Designing a nanobody against a MazG-like protein

A tryptophan, with its broad aromatic ring, sits on a helix of this MazG-like nucleotide pyrophosphohydrolase family protein from Alphaproteobacteria. Around it lie hydrophobic side chains, charged residues and the end of the protein chain. Here a nanobody is mutated against that site. All structures and binding effects below are computed predictions, not measurements.

Target sequence: MREAAAEQVDQEILEEKAASLTRAGRRVETALKAIRAYDAGEQPDADRGELLDEAARAVWALLIQRELCGFRDEKRTIEQYDIPRDVMVRVGRI

Starting nanobody: QVQLVETGGGLVQPGGSLRLSCTASGFAFGGFNMTWYRQAPGKQRELVAVIQNPNLEYNYTDSVRGRFTISRDNTKNMVYLQMNSLKPEDTAVYYCNVFRRSSWGQGTQVTVSS

Structure prediction before any mutation:
């Protein structure tokens, strides 16, 4: 009974981590797509500074969540998502 | 250059408490997210807690959630880690750092032993 309850809690924690990583990754993808759309002239009323700030917040959340899950892959993650330098300089700041 | 000085470690019994302090200098402290890491003998350094400025959002590794509390005082350029309900597996050298780390301090030793 107690052992089975502990295993159920561990499984729920793992599922929350996976869902959190998926949401964080999608948030980064969405934010970067918005910057690219702005740079292509597809969002004439957008504020590029605000798009950069949202992307930086999304990247920060992703990198932190990955590290809390035990991954040591910041450089690979930056390369995988093709995160622009002007986003990266904002990460961890406000 | 960035300098980080950790204090407050010591020897405690299981179930005990410690409050770690980190004094930071060499950068605009209030504009950066801060972290605590720990490194047990023979293990890699692991992220323990993060605190985001200015909205004070925070997160923890699962093994310390509910027992550790990260906080900061931007007027003193300090970050804290309140550690309650300490366990032997919390034994490690504890380090603070700025996100996107550039240098590490000496750390402060925490030993939890019967």
């Amino acid at each position: 009974m107690r052992e089975a309850a502990a295993e159920q809690v561990d499984q729920e924690i793992l599922e929350e981590k996976a869902a959190s990583l998926t949401r964080a990754g999608r948030r980064v993808e969405t934010a970067l797509k918005a910057i690219r759309a702005y740079d292509a002239g597809e969002q004439p009323d957008a504020d590029r500074g605000e798009l950069l700030d949202e992307a930086a917040r999304a990247v920060w959340a992703l990198l932190i969540q990955r590290e809390l899950c035990g991954f040591r892959d910041e450089k690979r993650t930056i390369e995988q998502y093709d995160i622009p330098r002007d986003v990266m300089v904002r990460v961890g700041r406000i | 250059q960035v300098q980080l000085v950790e204090t407050g470690g010591g020897l405690v019994q299981p179930g005990g408490s410690l409050r770690l302090s980190c004094t930071a200098s060499g950068f605009a402290f209030g504009g950066f997210n801060m972290t605590w890491y720990r490194q047990a003998p023979g293990k890699q350094r692991e992220l323990v807690a993060v605190i985001q400025n200015p909205n004070l959002e925070y997160n923890y590794t699962d093994s310390v959630r509910g027992r550790f509390t990260i906080s900061r005082d931007n007027t003193k350029n300090m970050v804290y880690l309140q550690m309650n309900s300490l366990k032997p597996e919390d034994t490690a050298v504890y380090y603070c750092n700025v996100f996107r780390r550039s240098s590490w301090g000496q750390g402060t030793q925490v030993t939890v032993s019967s």

Numbering is sequential along each chain, not by an antibody scheme. Initially, the nanobody's binding loops, CDR1 to CDR3, gather around target W60 and I64 and reach the tail, V91 to I94. Its framework meets target K17, E67, L68 and R72. Each round mutates the best design so far, called the reference. Mutated residues are always the binder's, and the residues they touch are the target's.

Round 1 tries G31I+F99V. G31 in CDR1 only grazes the tail, while F99 in CDR3 rests against W60, L63, I64 and V91. Predicted affinity is about unchanged, and the reference stays. I31 adds a backbone hydrogen bond with I94, and the smaller V99 touches W60 and G92. A gain at one position may offset a loss at the other.

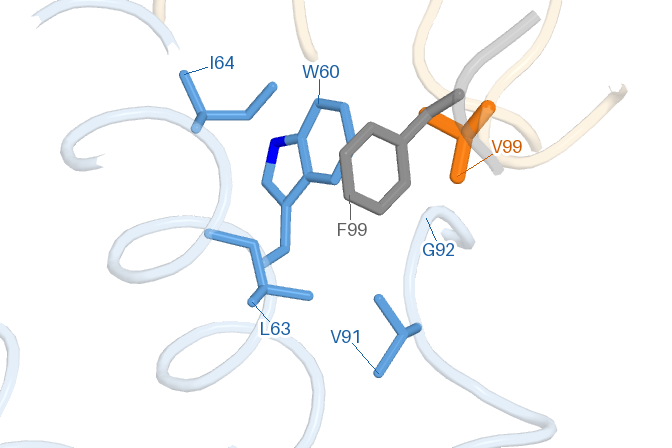
F99V, with the old side chain gray, the new one orange, and target W60, L63, I64, V91 and G92 blue. Each close-up shows one of several predicted models, with close polar atoms joined by dashes; some don't hold up in repeat predictions, and the text doesn't count them.

Round 2, G31S+N55G, changes the same glycine and N55, a CDR2 residue with no lasting contact. Predicted affinity increases, making this the reference. S31 forms a backbone hydrogen bond with I94, and binder R100 now packs against its salt bridge partner, target E74. Isoleucine made that hydrogen bond too, so it may not be the whole explanation.

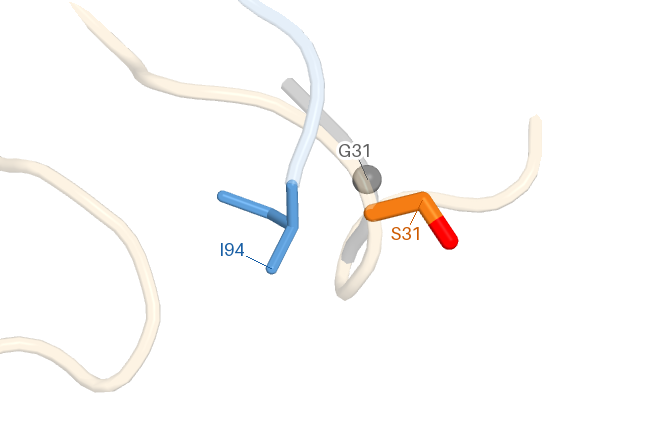
G31S beside target I94.

Round 3 is F32I+N33H+R100S. F32 lies against R93, N33 touches W60 and bonds backbone to backbone with G92, and R100 pairs with E74. The variant scores far below the reference, with no reliable bound structure. Serine cannot replace arginine's positive charge, a plausible cost, though any of the three could contribute.

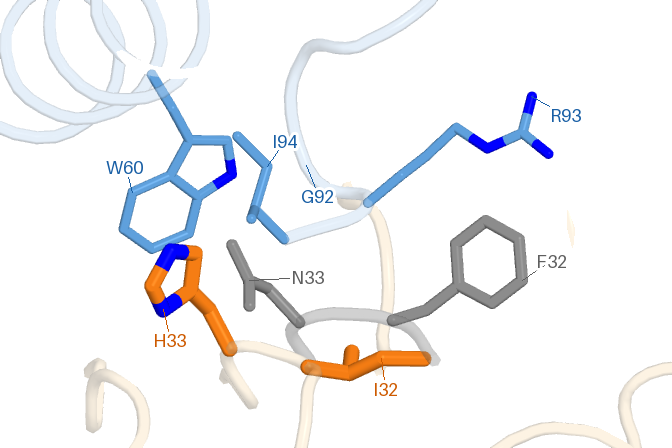
N33H and F32I with target W60, G92, R93 and I94.

In round 4, N33G+N53T+R101K alters N33 beside W60 and G92, N53 against I94, and R101, which has no regular partner. This is expected to reduce affinity. G33 only brushes W60 and loses the G92 bond, while T53 skims R57. Packing from binder Q44 to target R72 and from R100 to E74 also goes. Glycine's flexibility may loosen CDR1.

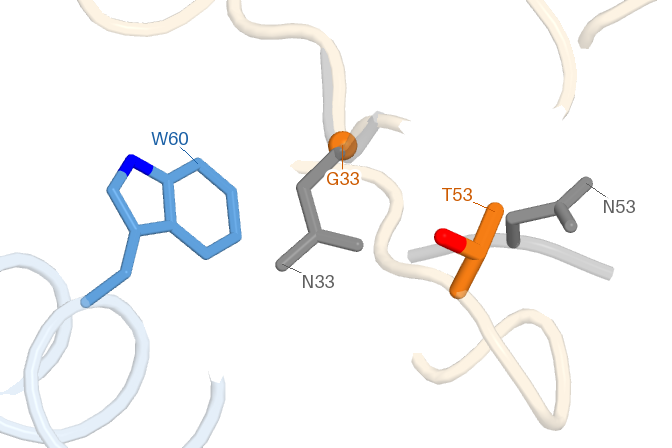
N33G and N53T near target W60, with the old binder laid onto the new pose.

Round 5 puts leucines where F32 meets R93 and where V50, in CDR2, meets I64. By the model, F32L+V50L is far less likely to bind. No dependable pose emerges to explain why, but keeping both residues hydrophobic is evidently not enough.

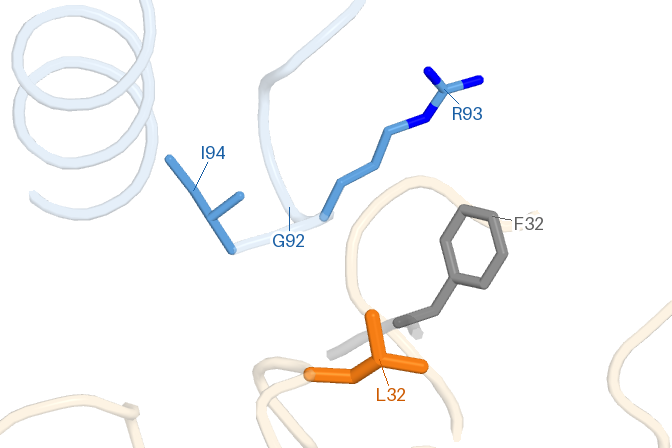
F32L with target G92, R93 and I94.

Round 6, F32L+R101L, repeats the change beside R93 and replaces the noncontacting R101. Predicted affinity decreases. L32 still reaches R93, but binder Q44, N53 and R100 lose their packing, suggesting a shift across the interface. The milder drop hints that V50L added to the previous one.

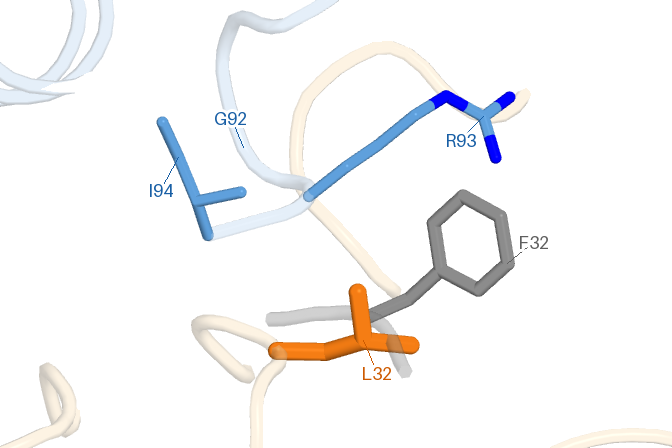
F32L alongside target tail residues G92 to I94.

Round 7 tests S31D+N33D+R100K, at the backbone bonds to I94 and G92 and the salt bridge to E74. It scores far below the reference and cannot be placed with confidence. Lysine keeps the charge but lacks arginine's flat, hydrogen-bonding tip, and the new aspartates may be costly to shield from water.

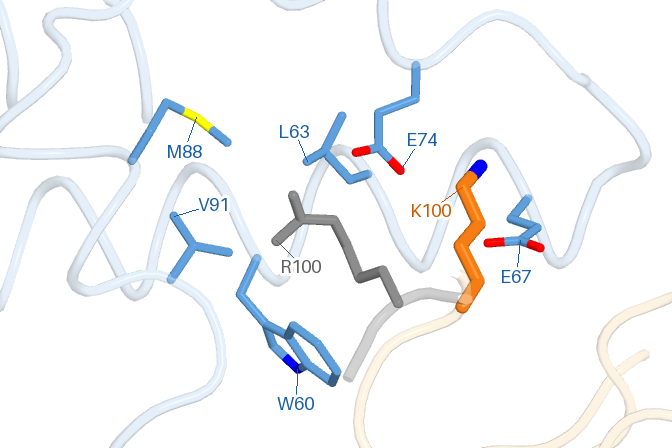
R100K on the earlier design's pose, with target W60, E67, E74 and M88.

Round 8, F32E+R100Y+R101N, replaces the ring against R93, the arginine paired with E74 and its free neighbor. Predicted affinity falls sharply, and the pose is uncertain. Removing two positive charges and adding a negative one probably suits a site bearing E67 and E74 poorly.

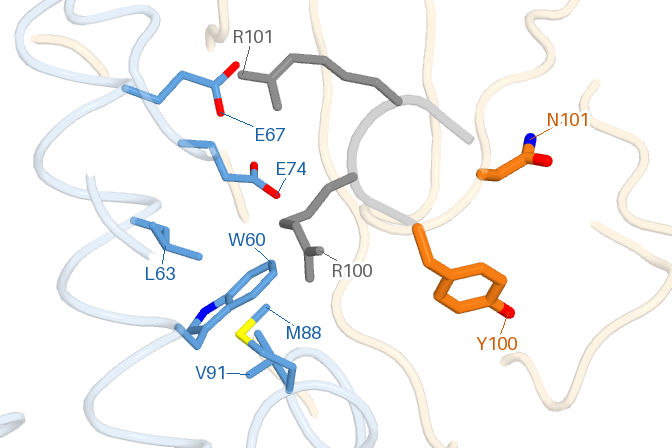
R100Y and R101N on the earlier design's pose, with target W60, E67 and E74.

Round 9 brings Q52N+P54G+F99Y. In the current reference, Q52 only grazes W60, and neither P54 nor F99 holds a steady contact. The set is expected to enhance affinity and is carried forward. N52 settles against W60, and Y99 covers W60, I64 and G92, although the S31 bond to I94 and the Q44 contact with R72 disappear. Better enclosure of the tryptophan is a likely reason, but no single mutation can take the credit.

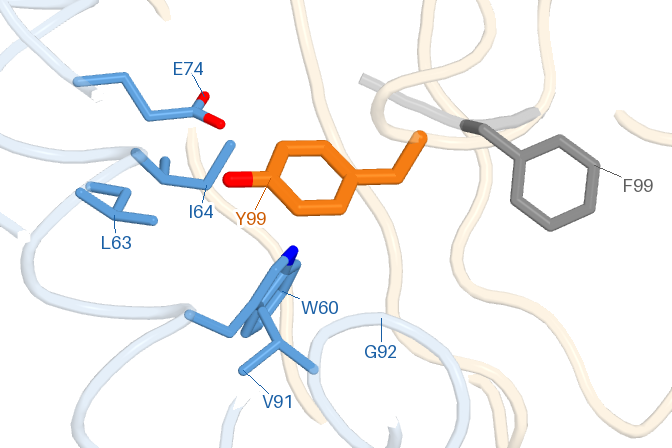
F99Y among target W60, L63, I64, E74, V91 and G92.

Round 10 is N33Y+N53W+Y99M. N33 and Y99 both touch W60 and G92, Y99 also meets I64, and N53 rests on I94. The model finds binding much less likely and offers no trustworthy pose. Two bulky rings may crowd the tail just as position 99 gives up its own.

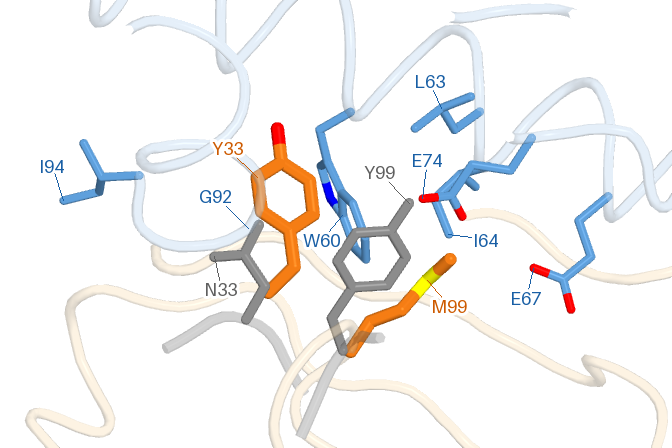
Y99M and N33Y with target W60, I64, G92 and I94.

Round 11 works within CDR2, through V50G+I51M+E57P. V50 sits against W60 and I64, I51 brushes W60, and binder E57 lightly touches target R57 and W60. Predicted affinity drops steeply, leaving the binding geometry unresolved. Glycine may leave a hydrophobic gap, and proline could distort the backbone.

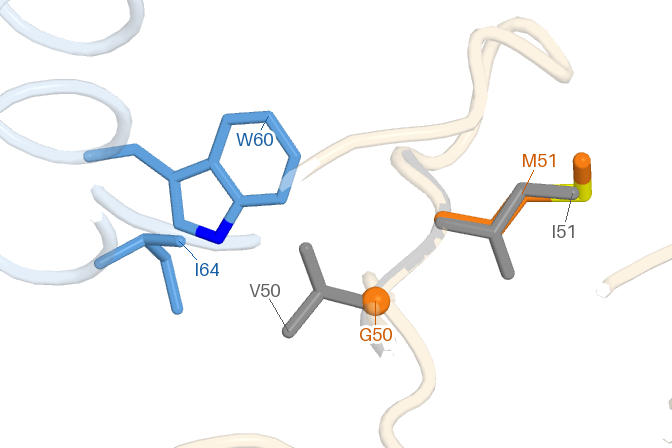
V50G and I51M on the earlier design's pose, with target W60 and I64.

Round 12, S31T+I51T+E57K, changes residues with only glancing contacts: S31 at the tail, the others near W60. It scores below the reference. Both threonines remain marginal, and K57 has no steady partner. Repulsion between lysine and target R57 is possible, though the contacts explain little.

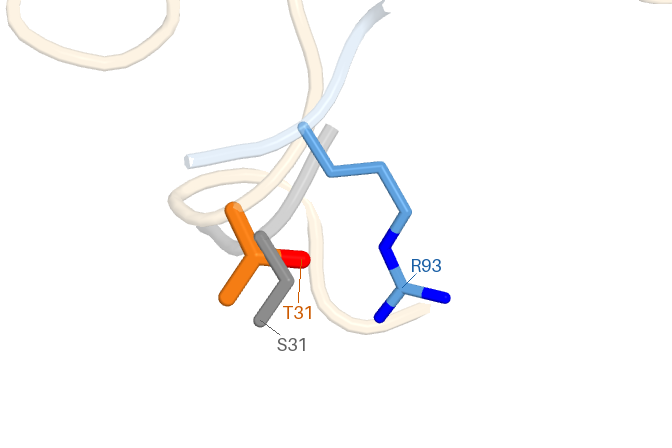
S31T near target R93.

Round 13 tries V50W+I51V+N53V, where V50 meets W60 and I64, I51 skims W60, and N53 touches I94. Predicted affinity holds roughly level, so the reference is kept. W50 extends to L68, V53 retains I94, and V51 makes no contact. Binder Y99 gains V91 and a hydrogen bond to E74, and Q44 regains R72, but N52 leaves W60. Position 50 can apparently accept bulk, yet extra contacts need not improve a design.

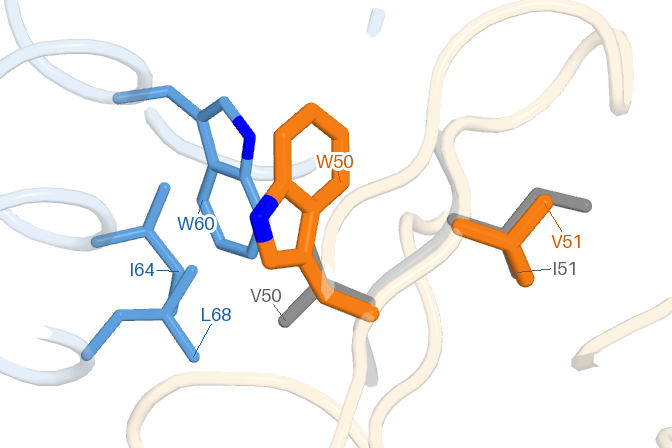
V50W and I51V with target W60, I64 and L68.

In round 14, E57D+N59Q+R100A changes the lightly engaged E57, the E74 partner R100, and N59, which hydrogen bonds to Q65 and touches L68. A large decrease in affinity is predicted. Q59 keeps L68 but loses the hydrogen bond, D57 and A100 have no stable contacts, and binder N52 leaves W60, although Y99 gains V91. The lost salt bridge and hydrogen bond are likely costs.

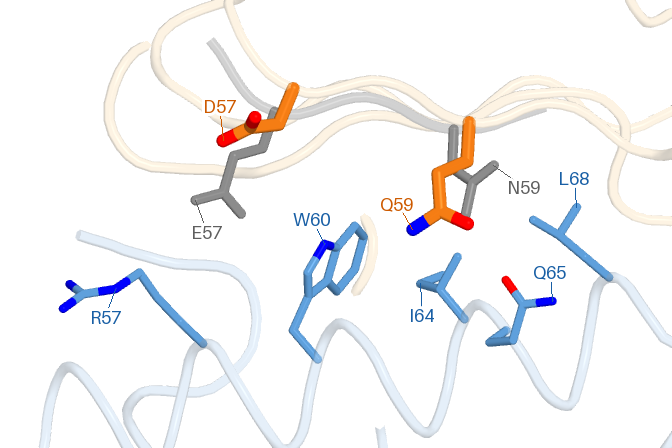
N59Q and E57D with target R57, W60, Q65 and L68.

Round 15, N33Y+Y99W, enlarges two residues that touch W60 and G92. This pair is less likely to bind, by the model. Y33 keeps the G92 backbone bond, reaches R93 and hydrogen bonds to the backbone of I94, while W99 adds L63 and V91. Binder N52, however, loses W60. The larger rings may gain their contacts at the expense of the fit around the target tryptophan.

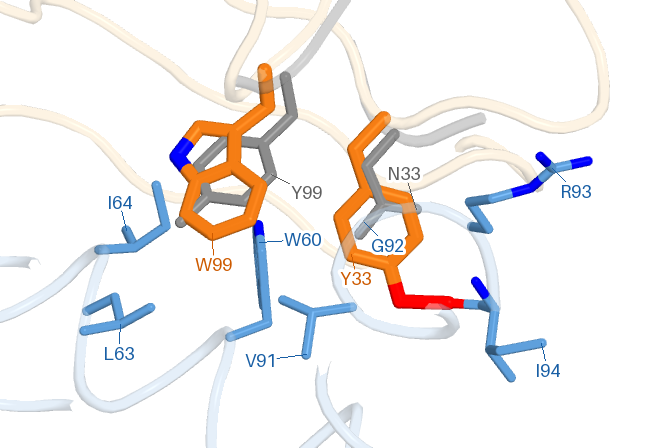
Y99W and N33Y with target W60, L63, I64 and V91 to I94.

Round 16 applies F32D+N33I+Y99R to the ring against R93 and the same pair beside W60 and G92. The result scores far below the reference, without a credible pose. Arginine brings a charge to a largely hydrophobic patch, which may be unfavorable, and branched isoleucine could disturb the backbone pairing with G92.

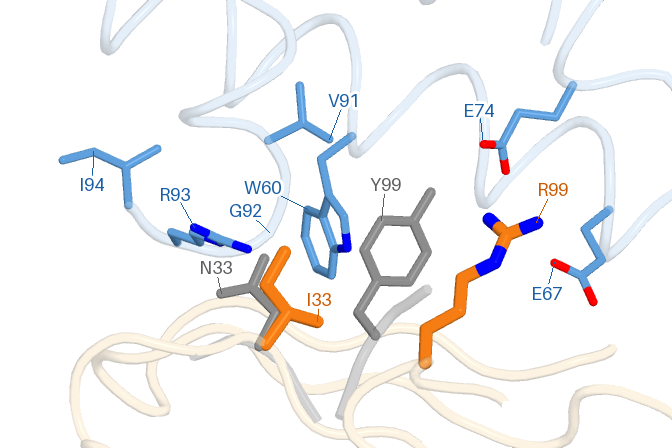
Y99R and N33I on the earlier design's pose, with target W60, E67, E74 and G92.

Round 17 is F32N+E57I+Y58T. F32 lies against R93, E57 grazes target R57 and W60, and Y58 has no consistent contact. Predicted affinity increases, and this becomes the reference. I57 now presses against W60, N32 only brushes G92 and R93, and T58 remains unengaged. Trading a charge for a hydrophobic side chain beside the tryptophan plausibly helps, and the ring at 32 is dispensable in this combination.

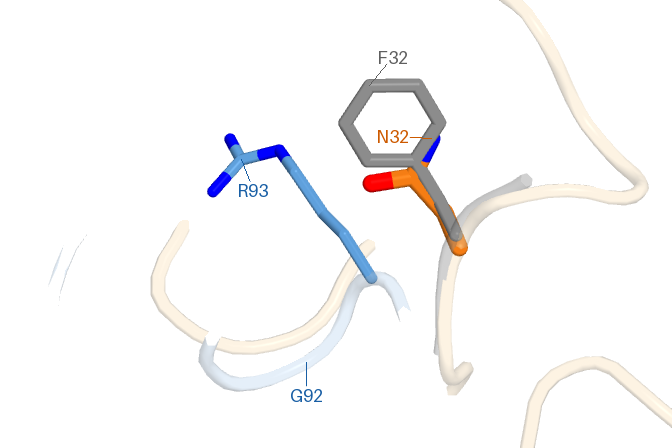
F32N with target G92 and R93.

Round 18 tests N53Q+I57M. N53 now hydrogen bonds to the backbone of I94, and I57 rests on W60. The pair is expected to reduce affinity. Q53 keeps the bond and adds packing against I94, but M57 loses W60. That loss is the likelier cause, perhaps because flexible methionine holds its place less well than isoleucine.

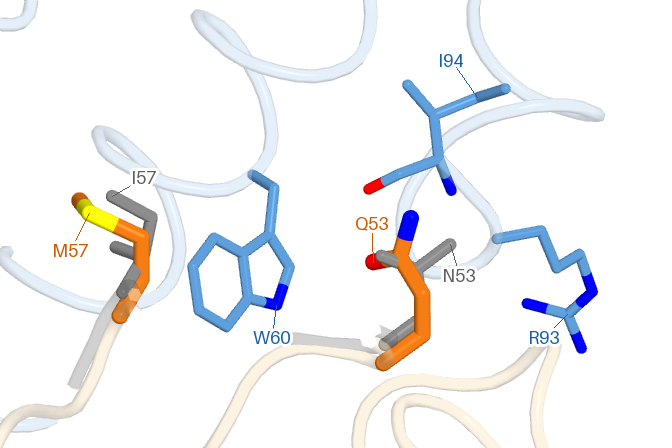
N53Q and I57M with target W60, R93 and I94.

The best design is therefore the one from round 17, carrying G31S+F32N+Q52N+P54G+N55G+E57I+Y58T+F99Y. It scores far above the start, and its interface is predicted with confidence.

Final sequence: QVQLVETGGGLVQPGGSLRLSCTASGFAFGSNNMTWYRQAPGKQRELVAVINNGGLITNYTDSVRGRFTISRDNTKNMVYLQMNSLKPEDTAVYYCNVYRRSSWGQGTQVTVSS

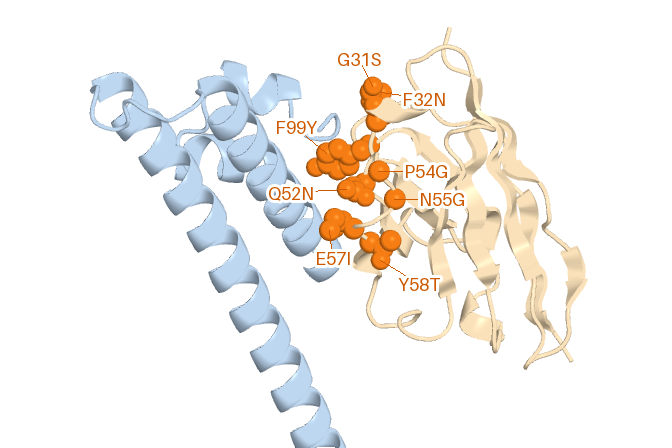
The final complex, with the target pale blue, the binder pale orange and side chains that differ from the start as orange spheres.

The predictions favor a binder that closely surrounds target W60, using compact asparagines at 33 and 52, hydrophobic valine at 50, isoleucine at 57 and tyrosine at 99. V50 and Y99 also cover target I64. These preferences are inferred from combined mutations, so none is established alone.

Around that center, they favor polar anchors: binder N33 and N53 bonding to the backbone of target G92 and I94, N59 bonding to target Q65, and arginine at 100 pairing with target E74. In the framework, Y37 meets target E67, L47 meets E67 and L68, and D62 pairs with K17, though no alternatives are tested there.

The predictions argue against replacing N33 or R100, since every variant that does so scores lower. They also disfavor combinations that put glycine or leucine at 50, or a positive charge at 57 or 99. Larger rings at 33, 50 and 99 can add contacts without raising predicted affinity, so a close fit around W60 appears to matter more than bulk.